Target, a protein-tyrosine-phosphatase from Burkholderiales: MTSILTLCLGNICRSPLAQVVLARQLLGHSVSSAGLSAMVGYGADPLSIEVAQAHGLDLRGHRAQQVTLPLCQQADLILVMEETQRPWLEQRFPIVRGKVFRIGHYGGFDVEDPYGKSFEEFERAYAAIVQGAADWVERIHKL

Starting antibody Fv: VH: QVQLVQSGAEVKKPGASVKVSCKAFGYTFDWHLLHWVRQAPGQGLEWVGWIAPDDGRTNYAQKFQGRVTMTRDTSISTAYMELSRLRSDDTAVYYCARLGSTAGRSTIWGQGTMVTVSS VL: DIQMTQSPSSVSASVGDRVTIACRASESVHRFFNWYQQRPGKAPQLLIYAASNLASGVPSRFSGSGSGTDFTLTINSLQPEDFATYYCQQLGGNTQTFGGGTKLEIK

Computed backbone of the complex, before any changes:
């Protein structure tokens, strides 16, 4: 069993999508999500709910939470959306060094923040998350 | 059609408690945070806290921690805010509100409940 | 809690004027930031979300700008219905906070 924590800025657009995408492919593993500067208690963005629903995923139950030291300690792997988020997290919680990677690590890409933007931007974020998640699922299964 | 309807005005003495209700109509109550915001006469808006109706999780402003309790009954789409150990400076209109819960694109405010605390 | 400092506390203006209201957060709230309008005797209404996006039904004479700690609301060509009190709100911390408000009065 691997414990995975997905992180984005607000925990309403990207990391909740990444959480449910990974959870569907990693049965028997624990996947959670949080935000670096979260909109605490808010549900997922309506457009994230819509794009998830279009792909058979349900974000209705999501509530945003702030990343904490205990969440970081519990995680075996921490996946951020953008490269710049990794040093931000490592500076705040140095204990996470060595287990923080961009979800797009193997493809060399960021997942850009779609907050306040069009549905097309949310679809692009979803597609990037799916690609990054697939790469990580492959690696996790190769233990 | 989408609205929040609050219980009526209350007059209380210092040291008492008040419980204000807020019933939701026309939207999925469980999917959205419900906020409580107060406004003393002639003053600005002050956030009291929120409740997540699906699991009952709450988050309170530090000023109200220990004096406020927010609850809900999802079967009747109703939220409650109870404020204890009332003081005269708790006199205010208390609003429940759905404040941009998922993306912030629209808000719904209750009509407000005047709570008067007088000795 | 993140503190929101809103200025000015009041402004007197005429129909047709341009008005700018400022709000500063004590720490970065990124774009998790809203503006509200409250007319006398009414509950507040959402005006701007995500720092710069107009809420549904809000006229284009309203605009918002800023990110991080410094935010502004601008009203171009003030109309009679715009005389109200305006509040900023941050949504980026563990708790929510409003600015102290700006009362816009007719000159």
């Amino acid at each position: 069993m691997t414990s995975i924590l997905t992180l984005c800025l607000g925990n309403i657009c990207r990391s909740p999508l990444a959480q449910v995408v990974l959870a569907r492919q990693l049965l028997g593993h624990s996947v959670s999500s949080a935000g670096l500067s979260a909109m605490v208690g808010y549900g997922a963005d309506p457009l994230s709910i819509e794009v998830a629903q279009a792909h058979g995923l349900d974000l209705r139950g999501h509530r945003a939470q702030q990343v904490t030291l205990p969440l970081c300690q519990q995680a075996d792997l921490i996946l951020v959306m953008e490269e710049t988020q990794r040093p931000w997290l490592e500076q705040r919680f140095p204990i996470v060094r060595g287990k923080v990677f961009r979800i797009g690590h193997y493809g060399g890409f960021d997942v850009e923040d779609p907050y306040g933007k069009s549905f097309e931007e949310f679809e692009r974020a979803y597609a990037a998350i799916v690609q990054g998640a697939a790469d990580w699922v492959e690696r996790i299964h190769k233990l | 059609q989408v609205q929040l309807v609050q219980s009526g005005a209350e007059v209380k003495k210092p040291g008492a408690s008040v419980k204000v209700s807020c019933k939701a109509f026309g939207y999925t109550f469980d999917w959205h945070l419900l906020h409580w915001v107060r406004q003393a006469p002639g003053q600005g808006l002050e956030w009291v806290g929120w409740i997540a109706p699906d699991d009952g999780r709450t988050n309170y402003a530090q000023k109200f921690q220990g004096r406020v309790t927010m609850t809900r009954d999802t079967s009747i789409s109703t939220a409650y805010m109870e404020l204890s150990r009332l003081r005269s400076d708790d006199t205010a209109v208390y609003y429940c509100a759905r404040l941009g819960s998922t993306a912030g694109r629209s808000t719904i405010w209750g009509q407000g409940t005047m709570v008067t605390v007088s000795s | 809690d993140i503190q929101m400092t809103q200025s000015p506390s009041s402004v007197s203006a005429s129909v047709g004027d341009r008005v700018t209201i400022a709000c500063r957060a004590s720490e970065s709230v990124h774009r998790f930031f809203n503006w509200y309008q409250q007319r006398p005797g009414k509950a507040p209404q959402l005006l701007i979300y995500a720092a710069s996006n107009l809420a549904s039904g809000v006229p284009s004479r309203f605009s918002g700008s800023g990110s991080g700690t410094d935010f502004t609301l601008t009203i171009n060509s003030l109309q009679p219905e715009d005389f109200a009190t305006y509040y900023c709100q941050q949504l980026g911390g563990n708790t929510q906070t409003f600015g102290g408000g700006t009362k816009l009065e007719i000159k």

The site is mostly loops, including Leu9 to Ile12, Ser37 to Asp45, Arg60, Arg63, Tyr115 and Gly116. Target residues carry no prefix, while H: and L: mark the antibody's heavy and light chains, each numbered sequentially. All structures and binding effects here are computed, not measured.

## Mutant 1

Q: H:Arg57, in CDR-H2, lies against the target's Arg63. Suppose glutamate stood in its place. Would predicted binding be poorer?

A: No, better, and this mutant becomes the incumbent, the best design so far. H:Glu57 and H:Asp55 both gain salt bridges to Arg63, while H:Asp30 loses its backbone hydrogen bond there. Attraction probably replaces repulsion.

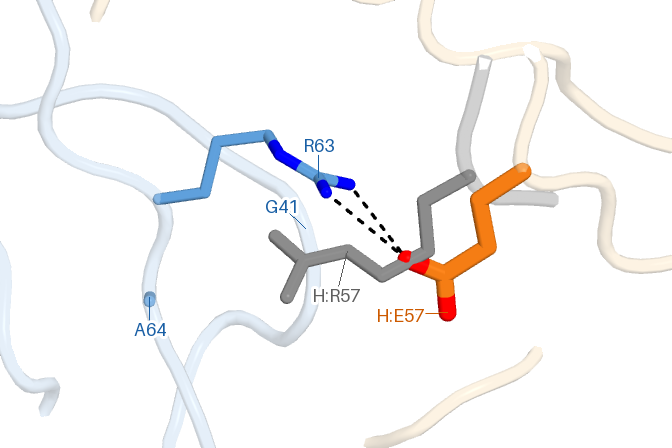
Glutamate (orange) in place of H:Arg57 (gray), with target residues Gly41, Arg63 and Ala64 in blue. Dashes in these pictures mark polar contacts in a single prediction; only those that persist from model to model count as bonds in the text.

## Mutant 2

Q: H:Trp31, in CDR-H1, rests on Arg60. Should we expect aspartate in its place to change binding?

A: No, predicted binding is about the same, so the incumbent stays. Aspartate only grazes Arg60, suggesting that the tryptophan's contact contributes little.

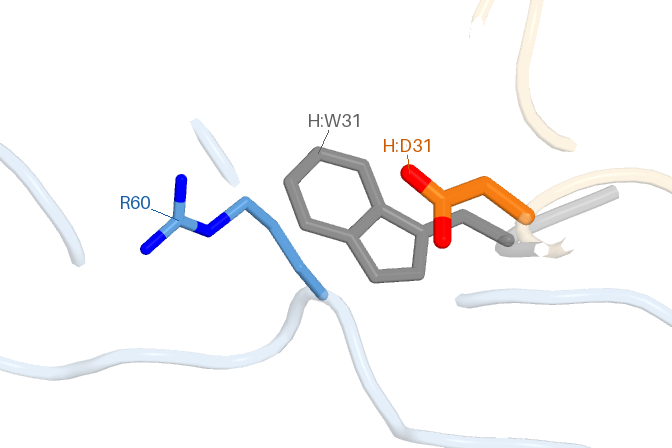
Aspartate in place of H:Trp31, with Arg60.

## Mutant 3

Q: L:Phe32, in CDR-L1, nestles among Leu9, Gly10, Met39 and Tyr115. Any predicted penalty from methionine in its place?

A: Yes, a large one. No reliable bound structure emerges, but a flexible chain may be a poor substitute for the flat ring.

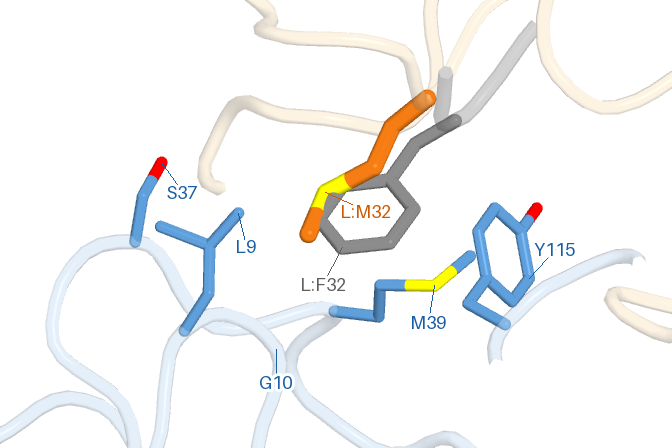
Methionine in place of L:Phe32, with Leu9, Gly10, Met39 and Tyr115.

## Mutant 4

Q: H:Ser101, in CDR-H3, touches Met39 and Tyr115. With arginine in its place, would the modelled grip loosen?

A: Yes, greatly. The complex cannot be modelled with confidence; perhaps a long, charged side chain fits badly among these largely nonpolar neighbours.

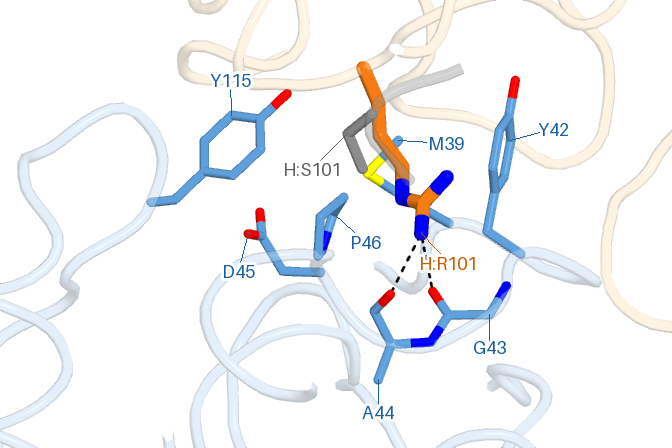
Arginine in place of H:Ser101, with Met39, Tyr42, Asp45 and Tyr115.

## Mutant 5

Q: L:Gly93, in CDR-L3, hydrogen-bonds to Ala38, backbone to backbone. With tryptophan in its place, should we expect improvement?

A: No, expect a decline. Tryptophan keeps that bond and adds packing against Ser37 and Gln66, so the contacts do not explain the loss.

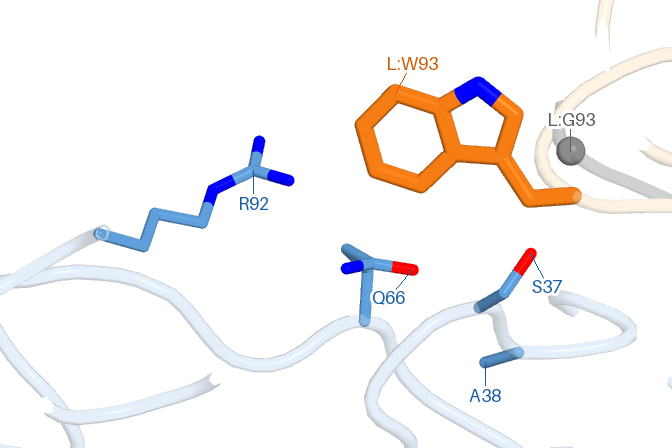
Tryptophan in place of L:Gly93, with Ser37, Ala38 and Gln66.

## Mutant 6

Q: Suppose we put tryptophan in place of L:Phe32, the ring meeting Leu9, Gly10, Met39 and Tyr115. Would predicted binding be poorer?

A: Yes, far poorer, with no dependable structure to inspect. Since methionine also fares badly, this spot seems to need phenylalanine's particular size and shape.

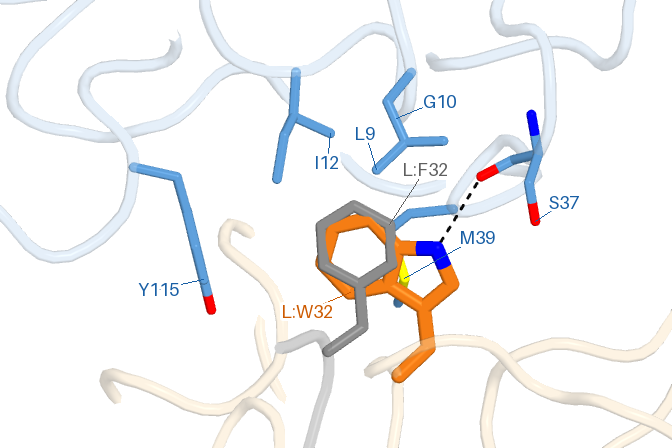
Tryptophan in place of L:Phe32, with Leu9, Gly10, Met39 and Tyr115.

## Mutant 7

Q: Should we expect tryptophan in place of H:Ser101, beside Met39 and Tyr115, to leave binding intact or change it?

A: Expect a change for the worse. Tryptophan contacts Ile12, Met39, Tyr42, Gly43 and Pro46 and makes a backbone hydrogen bond to Tyr115. H:Trp50 also picks up Val40, and H:Arg105 reaches Pro46. These gains leave the decline unexplained, though together with arginine's result it suggests that small suits this position.

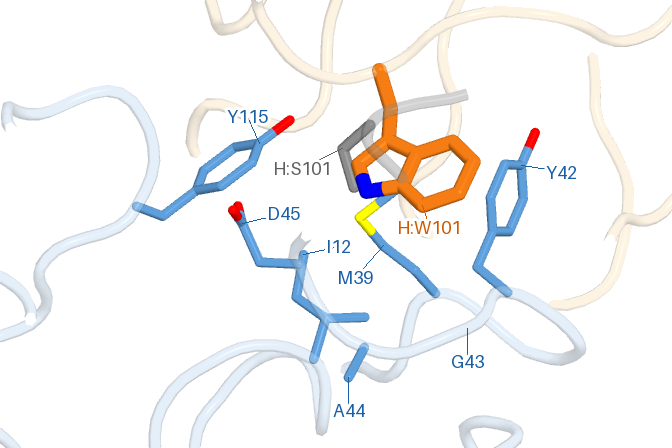
Tryptophan in place of H:Ser101, with Ile12, Met39, Tyr42 and Tyr115.

## Mutant 8

Q: L:Ala50, in CDR-L2, sits against Tyr115. Any predicted penalty from tyrosine in its place?

A: Yes, a heavy one. The antibody's placement becomes uncertain, possibly because a ring cannot fit where the methyl group does.

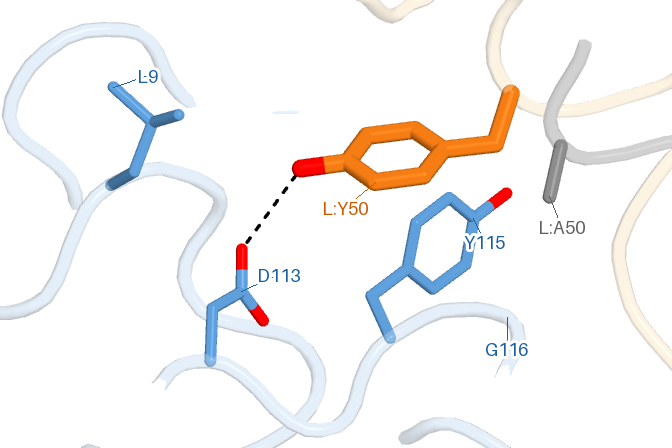
Tyrosine in place of L:Ala50, with Asp113, Tyr115 and Gly116.

## Mutant 9

Q: With valine in place of L:Ala50, at the same Tyr115 contact, would the modelled grip loosen?

A: Yes, sharply, again without a trustworthy structure. Valine adds just two carbons, so space here appears very tight.

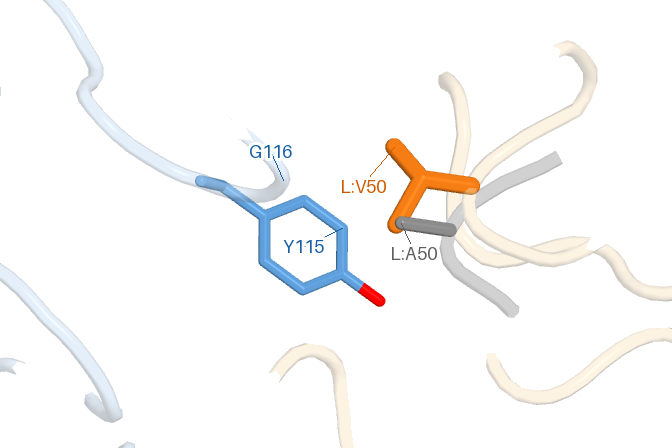
Valine in place of L:Ala50, with Tyr115 and Gly116.

## Mutant 10

Q: H:Leu99, in CDR-H3, only brushes Tyr42. With isoleucine in its place, should we expect improvement?

A: Yes, a large improvement is expected, and the mutation joins H:Glu57 in the incumbent. Backbone hydrogen bonds appear from H:Ile99 to Tyr42 and from H:Ser101 to Tyr115, and H:Thr102 hydrogen-bonds to Asp45, while H:Ala52 loses contact with Arg63. Branching nearer the backbone may settle the loop into a better shape.

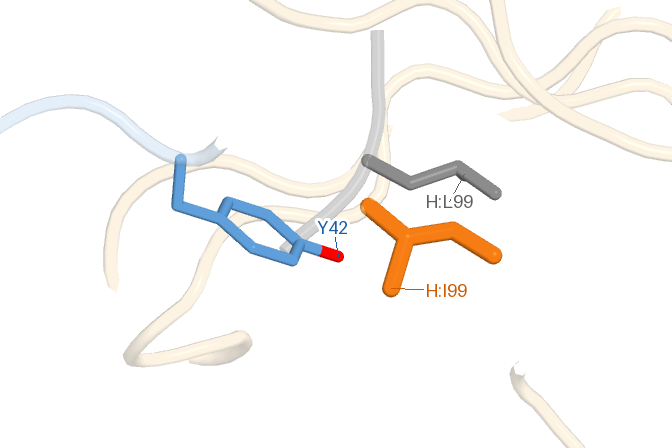
Isoleucine in place of H:Leu99, with Tyr42.

## Mutant 11

Q: H:Thr102, in CDR-H3, now bonds to Asp45 and leans on Tyr115. Suppose alanine stood in its place. Would predicted binding be poorer?

A: Yes, poorer. Alanine still touches Tyr115, and L:Gln96 gains contact with Tyr42, but the hydrogen bond to Asp45 disappears. The missing hydroxyl is the likely cause.

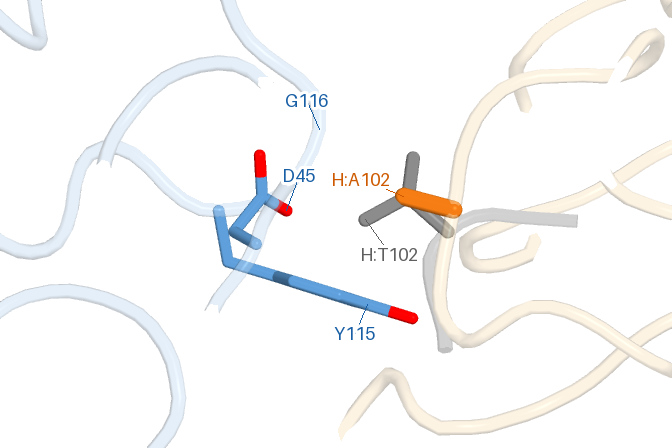
Alanine in place of H:Thr102, with Asp45 and Tyr115.

## Mutant 12

Q: H:Ile99 bonds through its backbone to Tyr42. Should we expect threonine in its place to change binding?

A: Yes, predicted binding is far worse, and no convincing complex emerges. Threonine branches as isoleucine does but is smaller and polar, so hydrophobic bulk probably matters too.

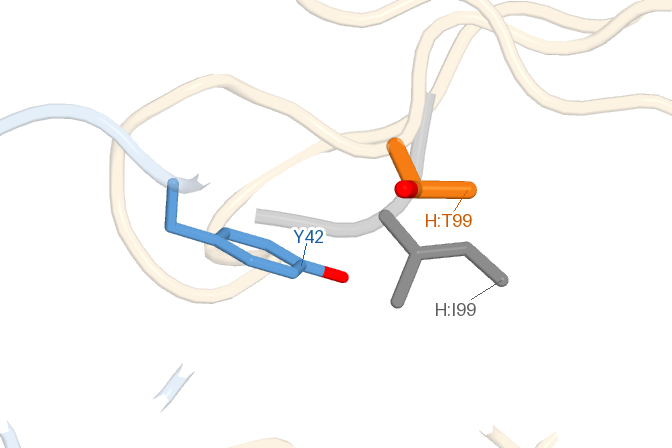
Threonine in place of H:Ile99, with Tyr42.

## Mutant 13

Q: L:Leu91, in CDR-L3, presses against Met39. Any predicted penalty from tyrosine in its place?

A: Yes, a severe one. The model is too uncertain to show new contacts, but the longer, rigid side chain may crowd Met39.

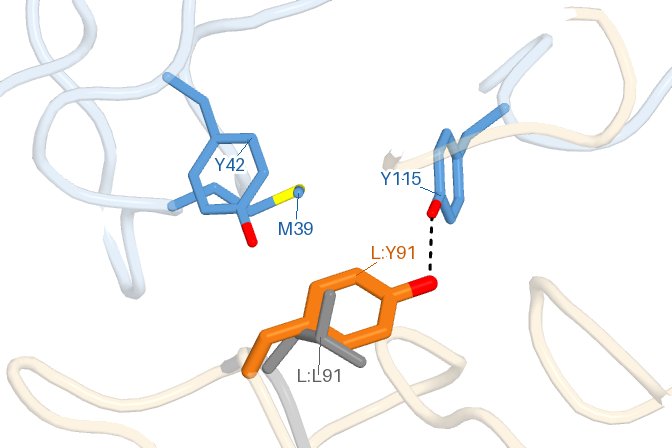
Tyrosine in place of L:Leu91, with Met39, Tyr42 and Tyr115.

## Mutant 14

Q: L:Gly92, in CDR-L3, scarcely reaches Ser37 and Ala38. With valine in its place, would the modelled grip loosen?

A: No, it is predicted to tighten, and the incumbent takes on this mutation. Valine rests against Ser37, probably filling space that glycine leaves empty.

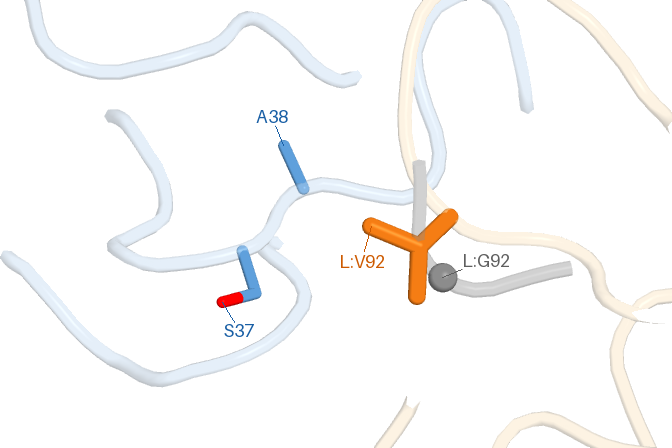
Valine in place of L:Gly92, with Ser37 and Ala38.

## Mutant 15

Q: H:Leu33, in CDR-H1, covers Gly41 and Tyr42. With glutamate in its place, should we expect improvement?

A: No, expect a steep decline. Glutamate touches the same residues. H:His35 and H:Ile99 gain packing against Tyr42, but the latter loses its hydrogen bond there, and H:Ala52 replaces H:Glu57 in packing against Arg63. Burying a charge is the likely cost.

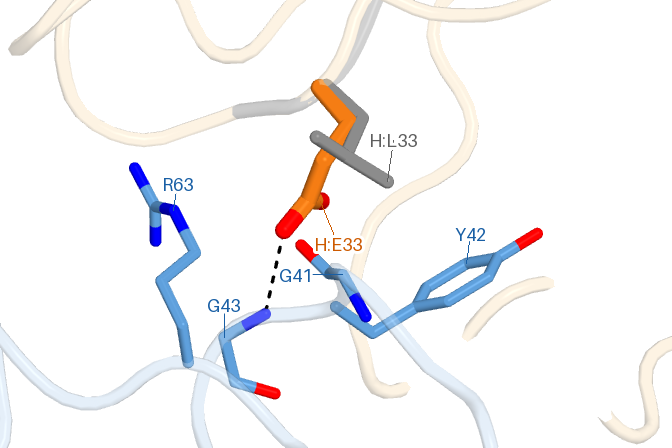
Glutamate in place of H:Leu33, with Gly41, Tyr42 and Arg63.

## What this target wants

The best design has glutamate in place of H:Arg57, isoleucine in place of H:Leu99 and valine in place of L:Gly92. It is predicted to bind far better than the start.

Its sequence: VH: QVQLVQSGAEVKKPGASVKVSCKAFGYTFDWHLLHWVRQAPGQGLEWVGWIAPDDGETNYAQKFQGRVTMTRDTSISTAYMELSRLRSDDTAVYYCARIGSTAGRSTIWGQGTMVTVSS VL: DIQMTQSPSSVSASVGDRVTIACRASESVHRFFNWYQQRPGKAPQLLIYAASNLASGVPSRFSGSGSGTDFTLTINSLQPEDFATYYCQQLVGNTQTFGGGTKLEIK

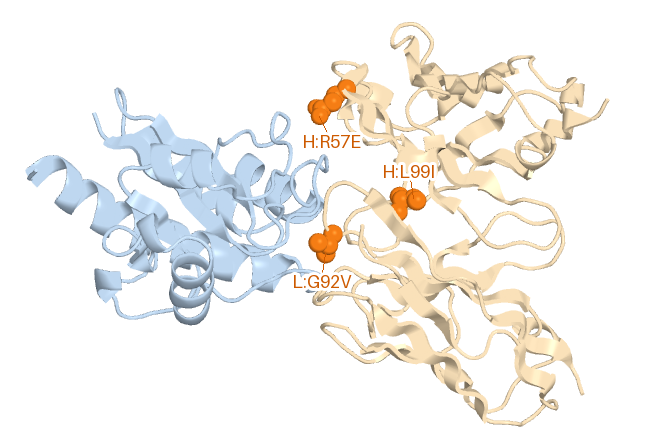
The whole final complex, with the target pale blue, the antibody pale orange and the changed side chains as orange spheres.

The predictions favor closely fitted nonpolar side chains around the target's Met39, Tyr42 and Tyr115: the ring of L:Phe32, the methyl of L:Ala50, and the aliphatic L:Leu91 and H:Leu33. In CDR-H3 they favor branched, hydrophobic H:Ile99, small H:Ser101 and the hydroxyl of H:Thr102 facing Asp45. Arg63 is best met by acidic residues, with H:Glu57 joining H:Asp54 and H:Asp55, and Ser37 by the modest bulk of L:Val92.

They argue against a positive charge facing Arg63, a charge in place of H:Leu33, a polar substitute for H:Ile99, and larger side chains at L:Phe32, L:Ala50, L:Leu91, L:Gly93 or H:Ser101. Extra contacts alone do not ensure better predicted binding.